# Antibody Fv design against a STAS/SEC14 domain-containing protein

The target is a STAS/SEC14 domain-containing protein from Streptomycetaceae.

Target sequence: MTTELDRDDFGRITHDPATGRLELEWFESTANMTDQDFRRSLDRLAELAEEHRPRHVVIDVTLFGFAPGPDTAHWREETIIPRYNDAGIEKFGFVMPPGSPPSGEPVPEPGADFPTGWFASRAALEAWLKQP

Starting Fv, with heavy (HC) and light (LC) chains each numbered sequentially: VH: QVQLVQSGAEVKKPGASVKVSCKASGYDITKHAMNWVRQAPGQGLEWMGNIKFYNGDTNYNEKFKNRVTMTRDTSTSTVYMELSSLRSEDTAVYYCAREVRLYLDYWGQGTLVTVSS VL: DIVMTQSPDSLAVSLGERATINCKSSQSLYFKEFNQDLLTWYQQKPGQPPKLLIYWASTRHSGVPDRFSGSGSGTDFTLTISSLQAEDVAVYYCQNGLDGTRTFGGGTKVEIK

Structure prediction before any mutation:
């Protein structure tokens, strides 16, 4: 049973303990987001990953309209990725906008203990998450 | 269908200001930023800044920051770009363009602003 | 700010031949959230506003003919017109979509030889 754990103007975070999935769904309002808003949302997702220790983290970017600056991208790699490692995340997936080109095979990001994948459909994401 | 209709050509003297309008229709304007791009005669495209229609937040190219003001009128679905302290080198066609997923998919017809003594 | 450099400044190509335009950015344009490079190509025909041609480095906008293709990643990008048509006479601009600066390349004018 999926439960909403958090919501703000920019997104919601849901948890399904049966599958061990934590999911951030971004809203269209992210077109109005700042770097500070983005950092706050990712801090919150990491906090919930530390608390609930899901196997999988998913971010739905189908409506995402913000591009973080280089300092914020660097911050994510240095501070957020290690928190996912410590929380024991096994797989990290993005659901991309409809019509996105195919991505390659999931691979670990720099510093990550887990692979990251980008999927043009939820069906493809679900198939990957079921793999051992 | 998306339409961006801009105000007509302007002739101005140095030191004056100009305010160009861009009326949007055919989409949910609150979900997109509007960008302003200018093109001097025979020159390339120059990004001036954008405005988020939803809340009026702006992001300006540093070159224009002290002379440009972008505003919107939610009741008429219109954005405005005002450029002050005009110089002859501000003579250009000024375009509005809608942003979606970090690219500009629809452009207005352009507004020629001529600055001459 | 990210600087966008296009080459060549102008290009003369015979009808039916391949035209190749290069664009280089001063920083990587990779955007993790989409796993895409935020590089956009615009076409501007004489007397007209620019039109979107290709976004995310290689994705053609709706209605753009198959002879147009975009390629490249990171900092080096290419627009290719596989068989130049008369209606392709235009100036082509690349644009950075990362971090909100929206900078353009200097443009490449394509003419019929």
């Amino acid at each position: 049973m999926t439960t909403e754990l958090d919501r703000d103007d920019f997104g919601r975070i849901t948890h399904d303990p049966a599958t061990g999935r934590l999911e951030l769904e971004w809203f269209e309002s992210t077109a109005n987001m700042t770097d500070q808003d983005f950092r706050r949302s990712l801090d919150r997702l990491a906090e919930l990953a530390e608390e609930h220790r899901p196997r999988h983290v998913v971010i739905d970017v189908t409506l995402f309209g913000f591009a973080p600056g280089p300092d914020t991208a660097h911050w994510r790699e240095e501070t957020i990725i290690p928190r996912y490692n410590d929380a024991g995340i096994e797989k990290f997936g993005f659901v991309m906008p409809p019509g996105s080109p195919p991505s390659g095979e999931p691979v670990p990001e720099p510093g990550a203990d887990f692979p990251t994948g980008w999927f043009a459909s939820r069906a493809a994401l679900e198939a990957w998450l079921k793999q051992p | 269908q998306v339409q961006l209709v801009q105000s007509g050509a302007e002739v101005k003297k140095p030191g004056a200001s100009v305010k160009v309008s861009c009326k949007a229709s055919g989409y949910d304007i609150t979900k997109h930023a509007m960008n302003w791009v200018r093109q001097a005669p025979g020159q390339g495209l120059e990004w001036m800044g954008n405005i988020k229609f939803y809340n009026g937040d702006t992001n300006y190219n540093e070159k224009f920051k002290n002379r440009v003001t972008m505003t919107r009128d939610t009741s008429t679905s219109t954005v405005y770009m005002e450029l002050s302290s005009l110089r002859s080198e501000d003579t250009a066609v000024y375009y509005c363009a809608r942003e979606v997923r970090l690219y500009l998919d629809y452009w207005g017809q352009g507004t020629l602003v001529t600055v001459s003594s | 700010d990210i600087v966008m450099t296009q080459s060549p400044d102008s290009l003369a190509v015979s009808l039916g031949e391949r035209a190749t335009i290069n664009c280089k950015s001063s920083q990587s344009l990779y955007f993790k959230e989409f796993n895409q490079d935020l590089l956009t190509w615009y076409q501007q025909k004489p007397g007209q506003p620019p039109k979107l041609l290709i976004y995310w480095a290689s994705t053609r906008h709706s209605g753009v003919p198959d002879r147009f293709s975009g390629s490249g990643s990171g900092t080096d990008f290419t627009l290719t017109i596989s068989s130049l048509q008369a209606e392709d006479v235009a100036v082509y601009y690349c644009q950075n979509g990362l971090d909100g600066t929206r900078t353009f390349g200097g443009g490449t004018k394509v003419e019929i030889k």

All structures and effects described here are computed predictions, and real binding may differ.

## LC Y30W

LC Y30W ranks lower than the starting design, which remains the current lead. The CDR-L1 tyrosine only grazes target W118. With tryptophan, the Fv cannot be placed reliably, so contacts offer no explanation.

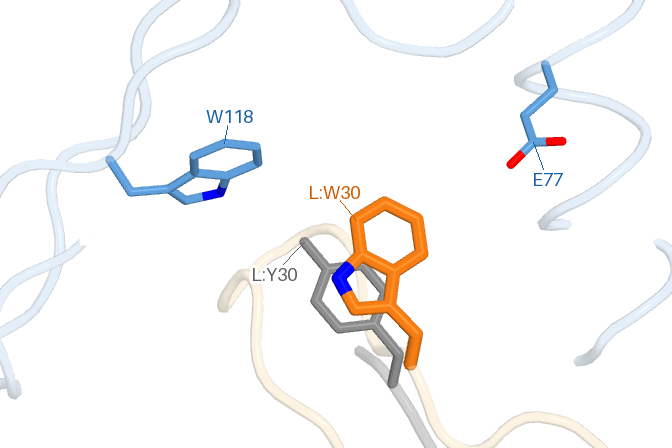
LC Y30W near target E77 and W118, with the old side chain gray, the new one orange and target residues blue. Here and below, any dashes link polar atoms that lie close in one sampled model; the text counts only contacts that most of the models share.

## LC E33M

LC E33M is predicted to destabilize the complex. The glutamate lies against target V61 and F64 and forms a salt bridge with R76. Methionine cannot pair with that charge, which may matter, although the mutant's binding mode is uncertain.

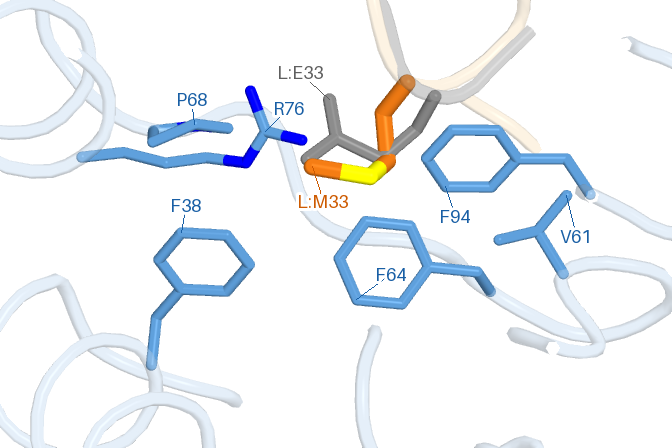
LC E33M with target F38, V61, F64 and R76.

## LC N35Q

The LC N35Q mutant ranks lower. The asparagine rests against target W118, and glutamine carries the same amide one carbon farther out. Reach may be important here, but there is no dependable model to confirm it.

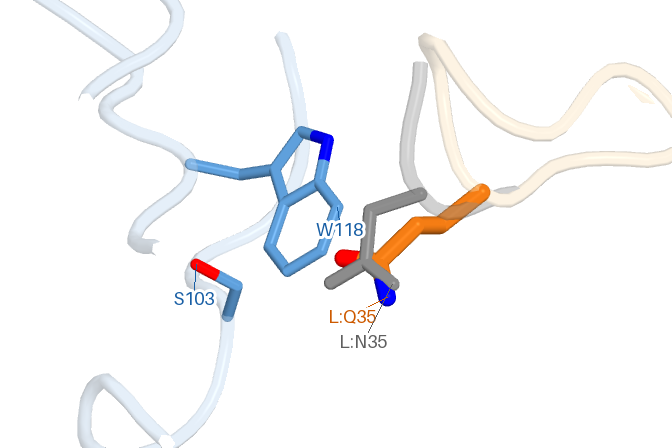
LC N35Q beside target S103 and W118.

## HC K31L

HC K31L ranks much higher and becomes the current lead. In CDR-H1, leucine gives up lysine's salt bridge with target E28 but touches both E28 and S29. HC T30 gains a backbone hydrogen bond to target N32, while HC K52 loses its packing against target A31. A snug fit seems to be worth more here than an ion pair.

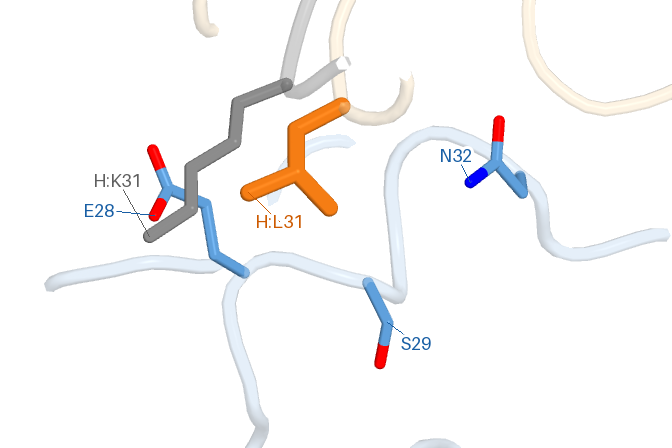
HC K31L with target E28, S29 and N32.

## HC L31R + LC K32I + LC W56V

Together, HC L31R + LC K32I + LC W56V rank far lower. They remove the leucine at target E28 and S29, the lysine paired with target E109, and the tryptophan against target P97. The mutant has no reliable placement, and no substitution can be singled out.

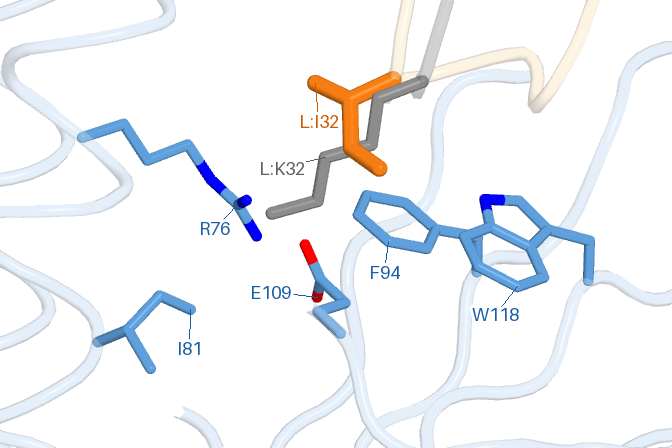
LC K32I among target R76, F94, E109 and W118.

## LC E33M + LC F34L

LC E33M + LC F34L is predicted to destabilize the complex. Methionine trades the salt bridge with target R76 for contacts with F38 and F94, and takes over LC K32's backbone hydrogen bond to target W118. Leucine keeps target V61 but exchanges F64 and P97 for M96. The added nonpolar contacts apparently do not repay this rearrangement.

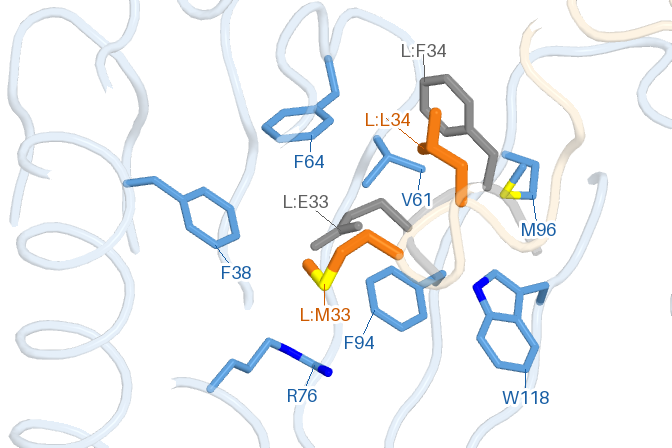
LC E33M + LC F34L with target F38, V61, R76 and F94.

## LC F31W + LC N35V

With LC F31W + LC N35V, the design ranks much lower. In the current lead, the phenylalanine covers target F64, A67 and P68, and the asparagine hydrogen-bonds to target S103. Tryptophan adds bulk and valine lacks a polar group, but the mutant's model is too uncertain to separate these effects.

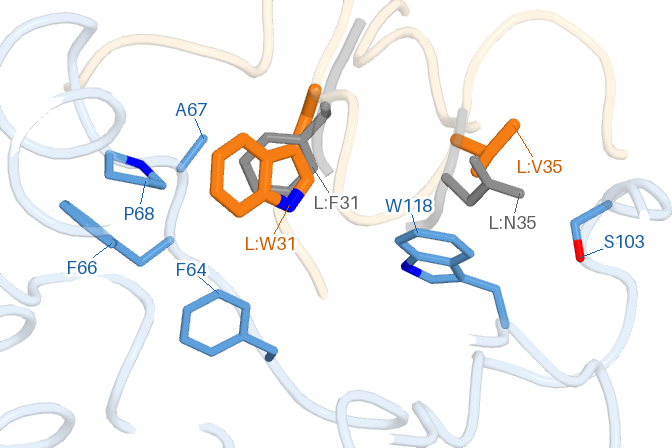
LC F31W + LC N35V near target F64, A67, P68 and S103.

## HC T30N + LC Y30N + LC F31Y

HC T30N + LC Y30N + LC F31Y is predicted to destabilize the complex strongly. HC N30 retains the backbone hydrogen bond to target N32, LC N30 makes no lasting contact, and LC Y31 loses target F64. LC K32 also stops packing against target R76 and E109, suggesting a loosened CDR-L1.

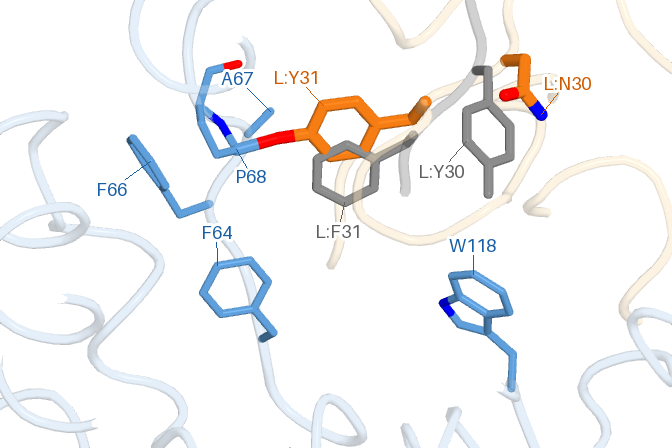
LC F31Y + LC Y30N with target F64, A67, P68 and W118.

## HC Y54N

HC Y54N ranks lower. Both side chains touch target N32 from CDR-H2, and the mutant even adds a hydrogen bond between HC H32 and target E28. The contacts do not explain the drop, though the ring may offer a better surface.

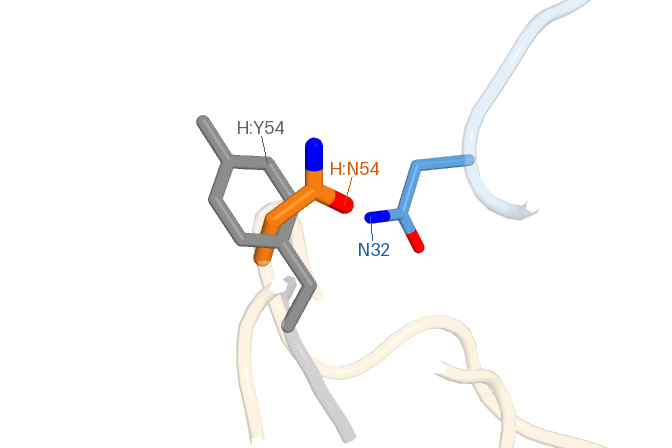
HC Y54N beside target N32.

## HC R101Q + LC K32F + LC F34L

HC R101Q + LC K32F + LC F34L is predicted to stabilize the complex greatly, and all three carry forward. Where the CDR-H3 arginine only skims the target, glutamine hydrogen-bonds to the backbone of T62 and F64 and rests against L63.

LC F32 sacrifices the salt bridge with target E109 but removes a positive charge next to R76, and its ring sits among R76, F94, E109 and W118. LC L34 keeps target V61 and P97 while losing F64. LC E33 gains contact with target P68 and a backbone hydrogen bond to W118. Better backbone pairing and less repulsion plausibly both contribute.

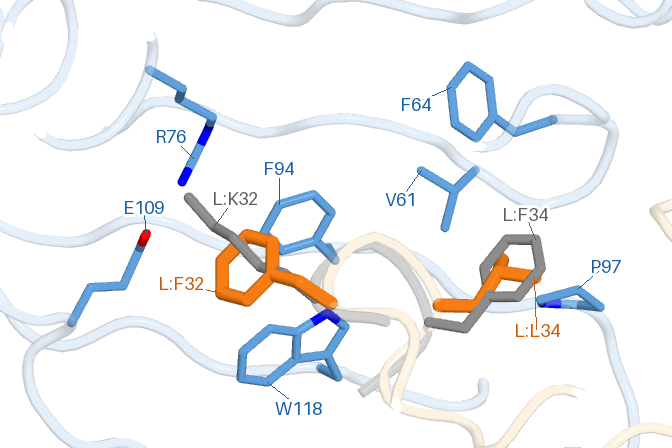
LC K32F + LC F34L with target V61, R76, F94, E109 and W118.

## LC E33F + LC N35V

The LC E33F + LC N35V mutant ranks far lower. Phenylalanine reaches target A73 and R76 but leaves F64, and valine cannot hydrogen-bond to target S103. LC positions 32 and 33 both lose their backbone hydrogen bonds to target W118, so the extra hydrophobic surface seems to cost the loop its polar anchors.

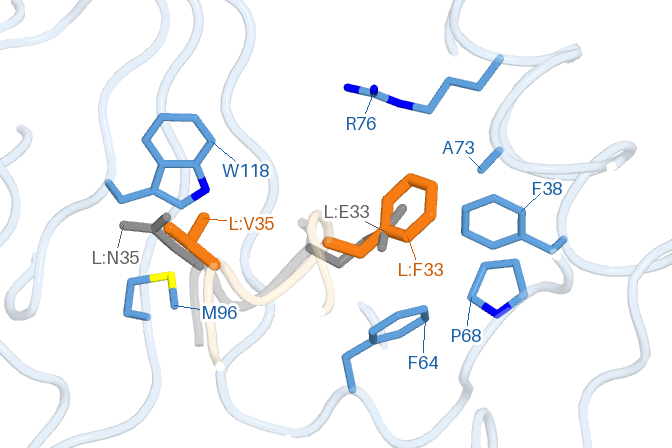
LC E33F + LC N35V with target F38, F64, R76 and W118.

## HC Y54R + LC N35S

A large destabilization is predicted for HC Y54R + LC N35S. Arginine adds a salt bridge with target D9 and a backbone hydrogen bond to N32. However, the shorter serine misses target S103, LC E33 loses target P68, and LC L34 loses target P97. These losses may outweigh the gains, though either substitution could be responsible.

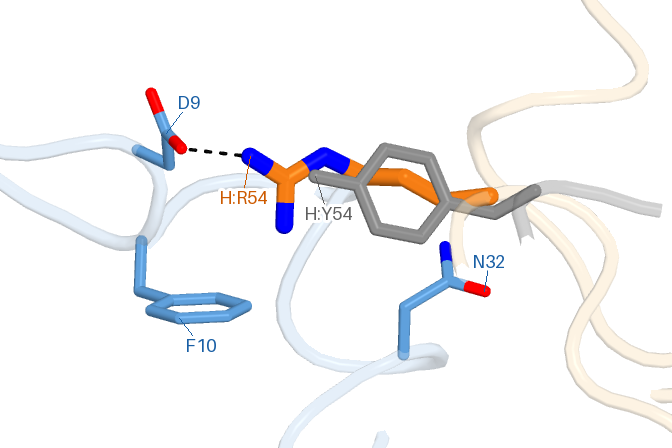
HC Y54R with target D9, F10 and N32.

## HC Q101I

HC Q101I ranks much lower. Isoleucine touches target P97 but cannot reproduce glutamine's hydrogen bonds to the backbone of T62 and F64. HC T30 also loses its bond to target N32. This single substitution suggests that the amide is an important anchor.

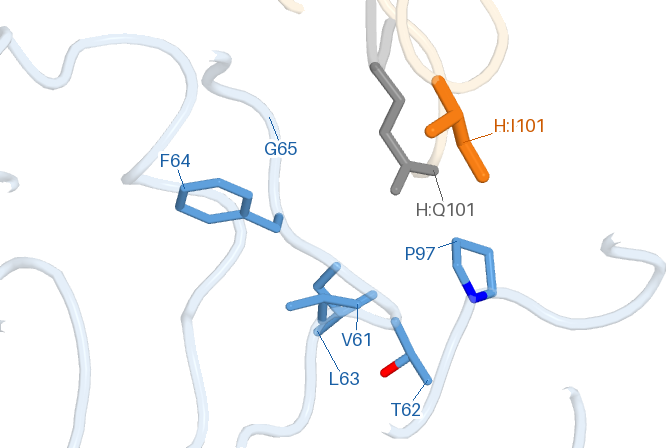
HC Q101I with target T62, L63, F64 and P97.

## HC K52R + LC S58L

HC K52R + LC S58L ranks higher, giving a new current lead. Lysine merely lies against target N32, whereas arginine's branched donor group hydrogen-bonds to the backbone of A31, N32 and M33. In CDR-L2, leucine turns serine's glancing contact with target P101 into nonpolar packing. Either or both may account for the gain.

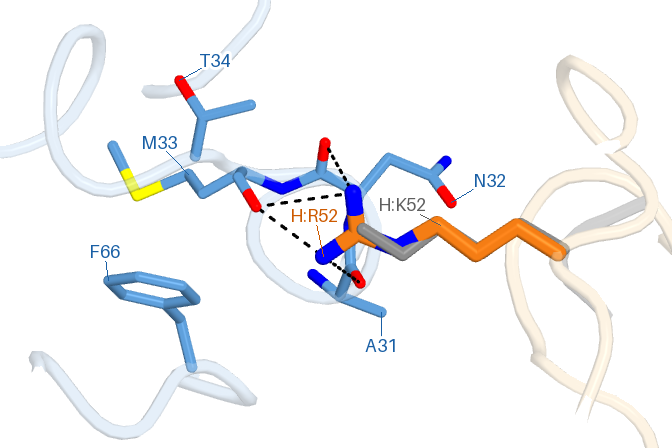
HC K52R with target A31, N32 and M33.

## HC Y54R + LC N35V

HC Y54R + LC N35V is predicted to destabilize the complex severely. The mutant gives up the ring at target N32 and the amide that bonds to target S103. It cannot be positioned with confidence, leaving each substitution's share unknown.

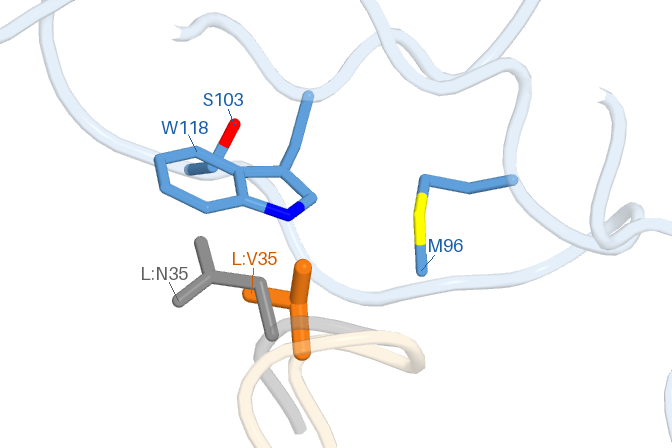
LC N35V near target M96, S103 and W118.

## LC F31L

The LC F31L mutant ranks higher and becomes the current lead. Leucine retains target A67 but lets go of F64 and P68. LC E33 gains target F38, while other contacts with target A67, P97 and P101 disappear. The contacts do not readily explain the gain, but a smaller side chain may let the loop settle, consistent with the lower rank of the mutants carrying tryptophan or tyrosine here.

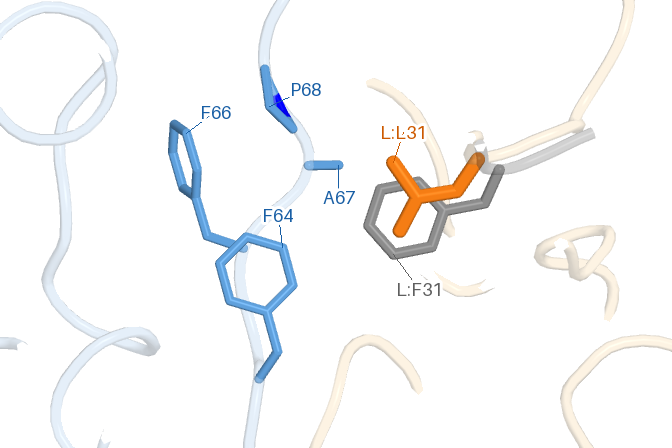
LC F31L with target F64, A67 and P68.

## LC T59W

LC T59W ranks about level with the current lead and is not kept. Threonine scarcely reaches target P101, while tryptophan spreads across P97, G99, S100 and P101. LC N35 loses its hydrogen bond to target S103, which may cancel the benefit.

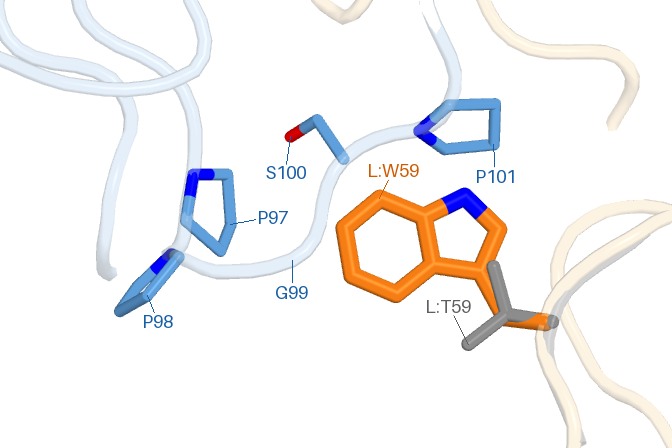
LC T59W along the target loop from P97 to P101.

## Resulting design

The best design carries HC K31L + HC K52R + HC R101Q + LC F31L + LC K32F + LC F34L + LC S58L. It ranks far higher than the start, and its interface is predicted with confidence.

Final sequence: VH: QVQLVQSGAEVKKPGASVKVSCKASGYDITLHAMNWVRQAPGQGLEWMGNIRFYNGDTNYNEKFKNRVTMTRDTSTSTVYMELSSLRSEDTAVYYCAREVQLYLDYWGQGTLVTVSS VL: DIVMTQSPDSLAVSLGERATINCKSSQSLYLFELNQDLLTWYQQKPGQPPKLLIYWALTRHSGVPDRFSGSGSGTDFTLTISSLQAEDVAVYYCQNGLDGTRTFGGGTKVEIK

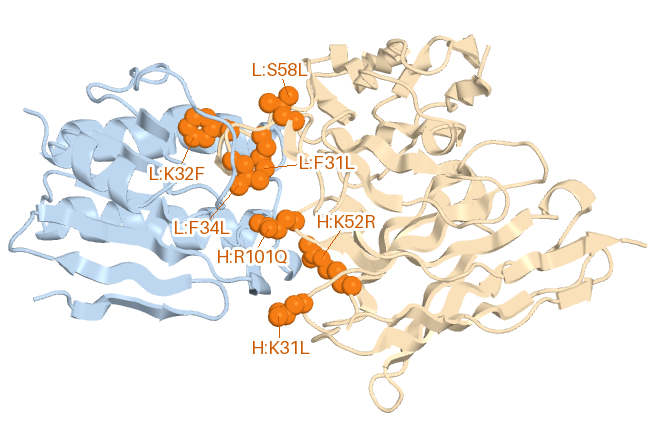
The final complex, with the target pale blue, the binder pale orange and side chains that differ from the start as orange spheres.

## What the target wants from a binder

On the heavy chain, the predictions favor hydrogen bonds to target loop backbone: HC Q101 at T62 and F64, and HC R52 at A31 through M33. They also favor leucine at HC 31 against target E28 and S29, and tyrosine at HC 54 against target N32.

On the light chain, CDR-L1 carries most of the interface. The preferred pattern is an uncharged ring at LC 32 among target R76, F94 and W118, with leucines at LC 31 and 34 against target A67 and V61. Polar LC E33 and LC N35 stay, the former making a backbone hydrogen bond to target W118 and the latter bonding to S103. LC W56 and LC L58 supply nonpolar surface for target P97 and P101. Support for HC R52 and LC F32, L34 and L58 comes only from combined substitutions.

The predictions argue against a nonpolar residue at HC 101 or LC 33, extra bulk at LC 30 or 31, and replacing LC N35 or HC Y54. A salt bridge or a broader contact patch is no guarantee of a higher rank, especially when existing hydrogen bonds are lost.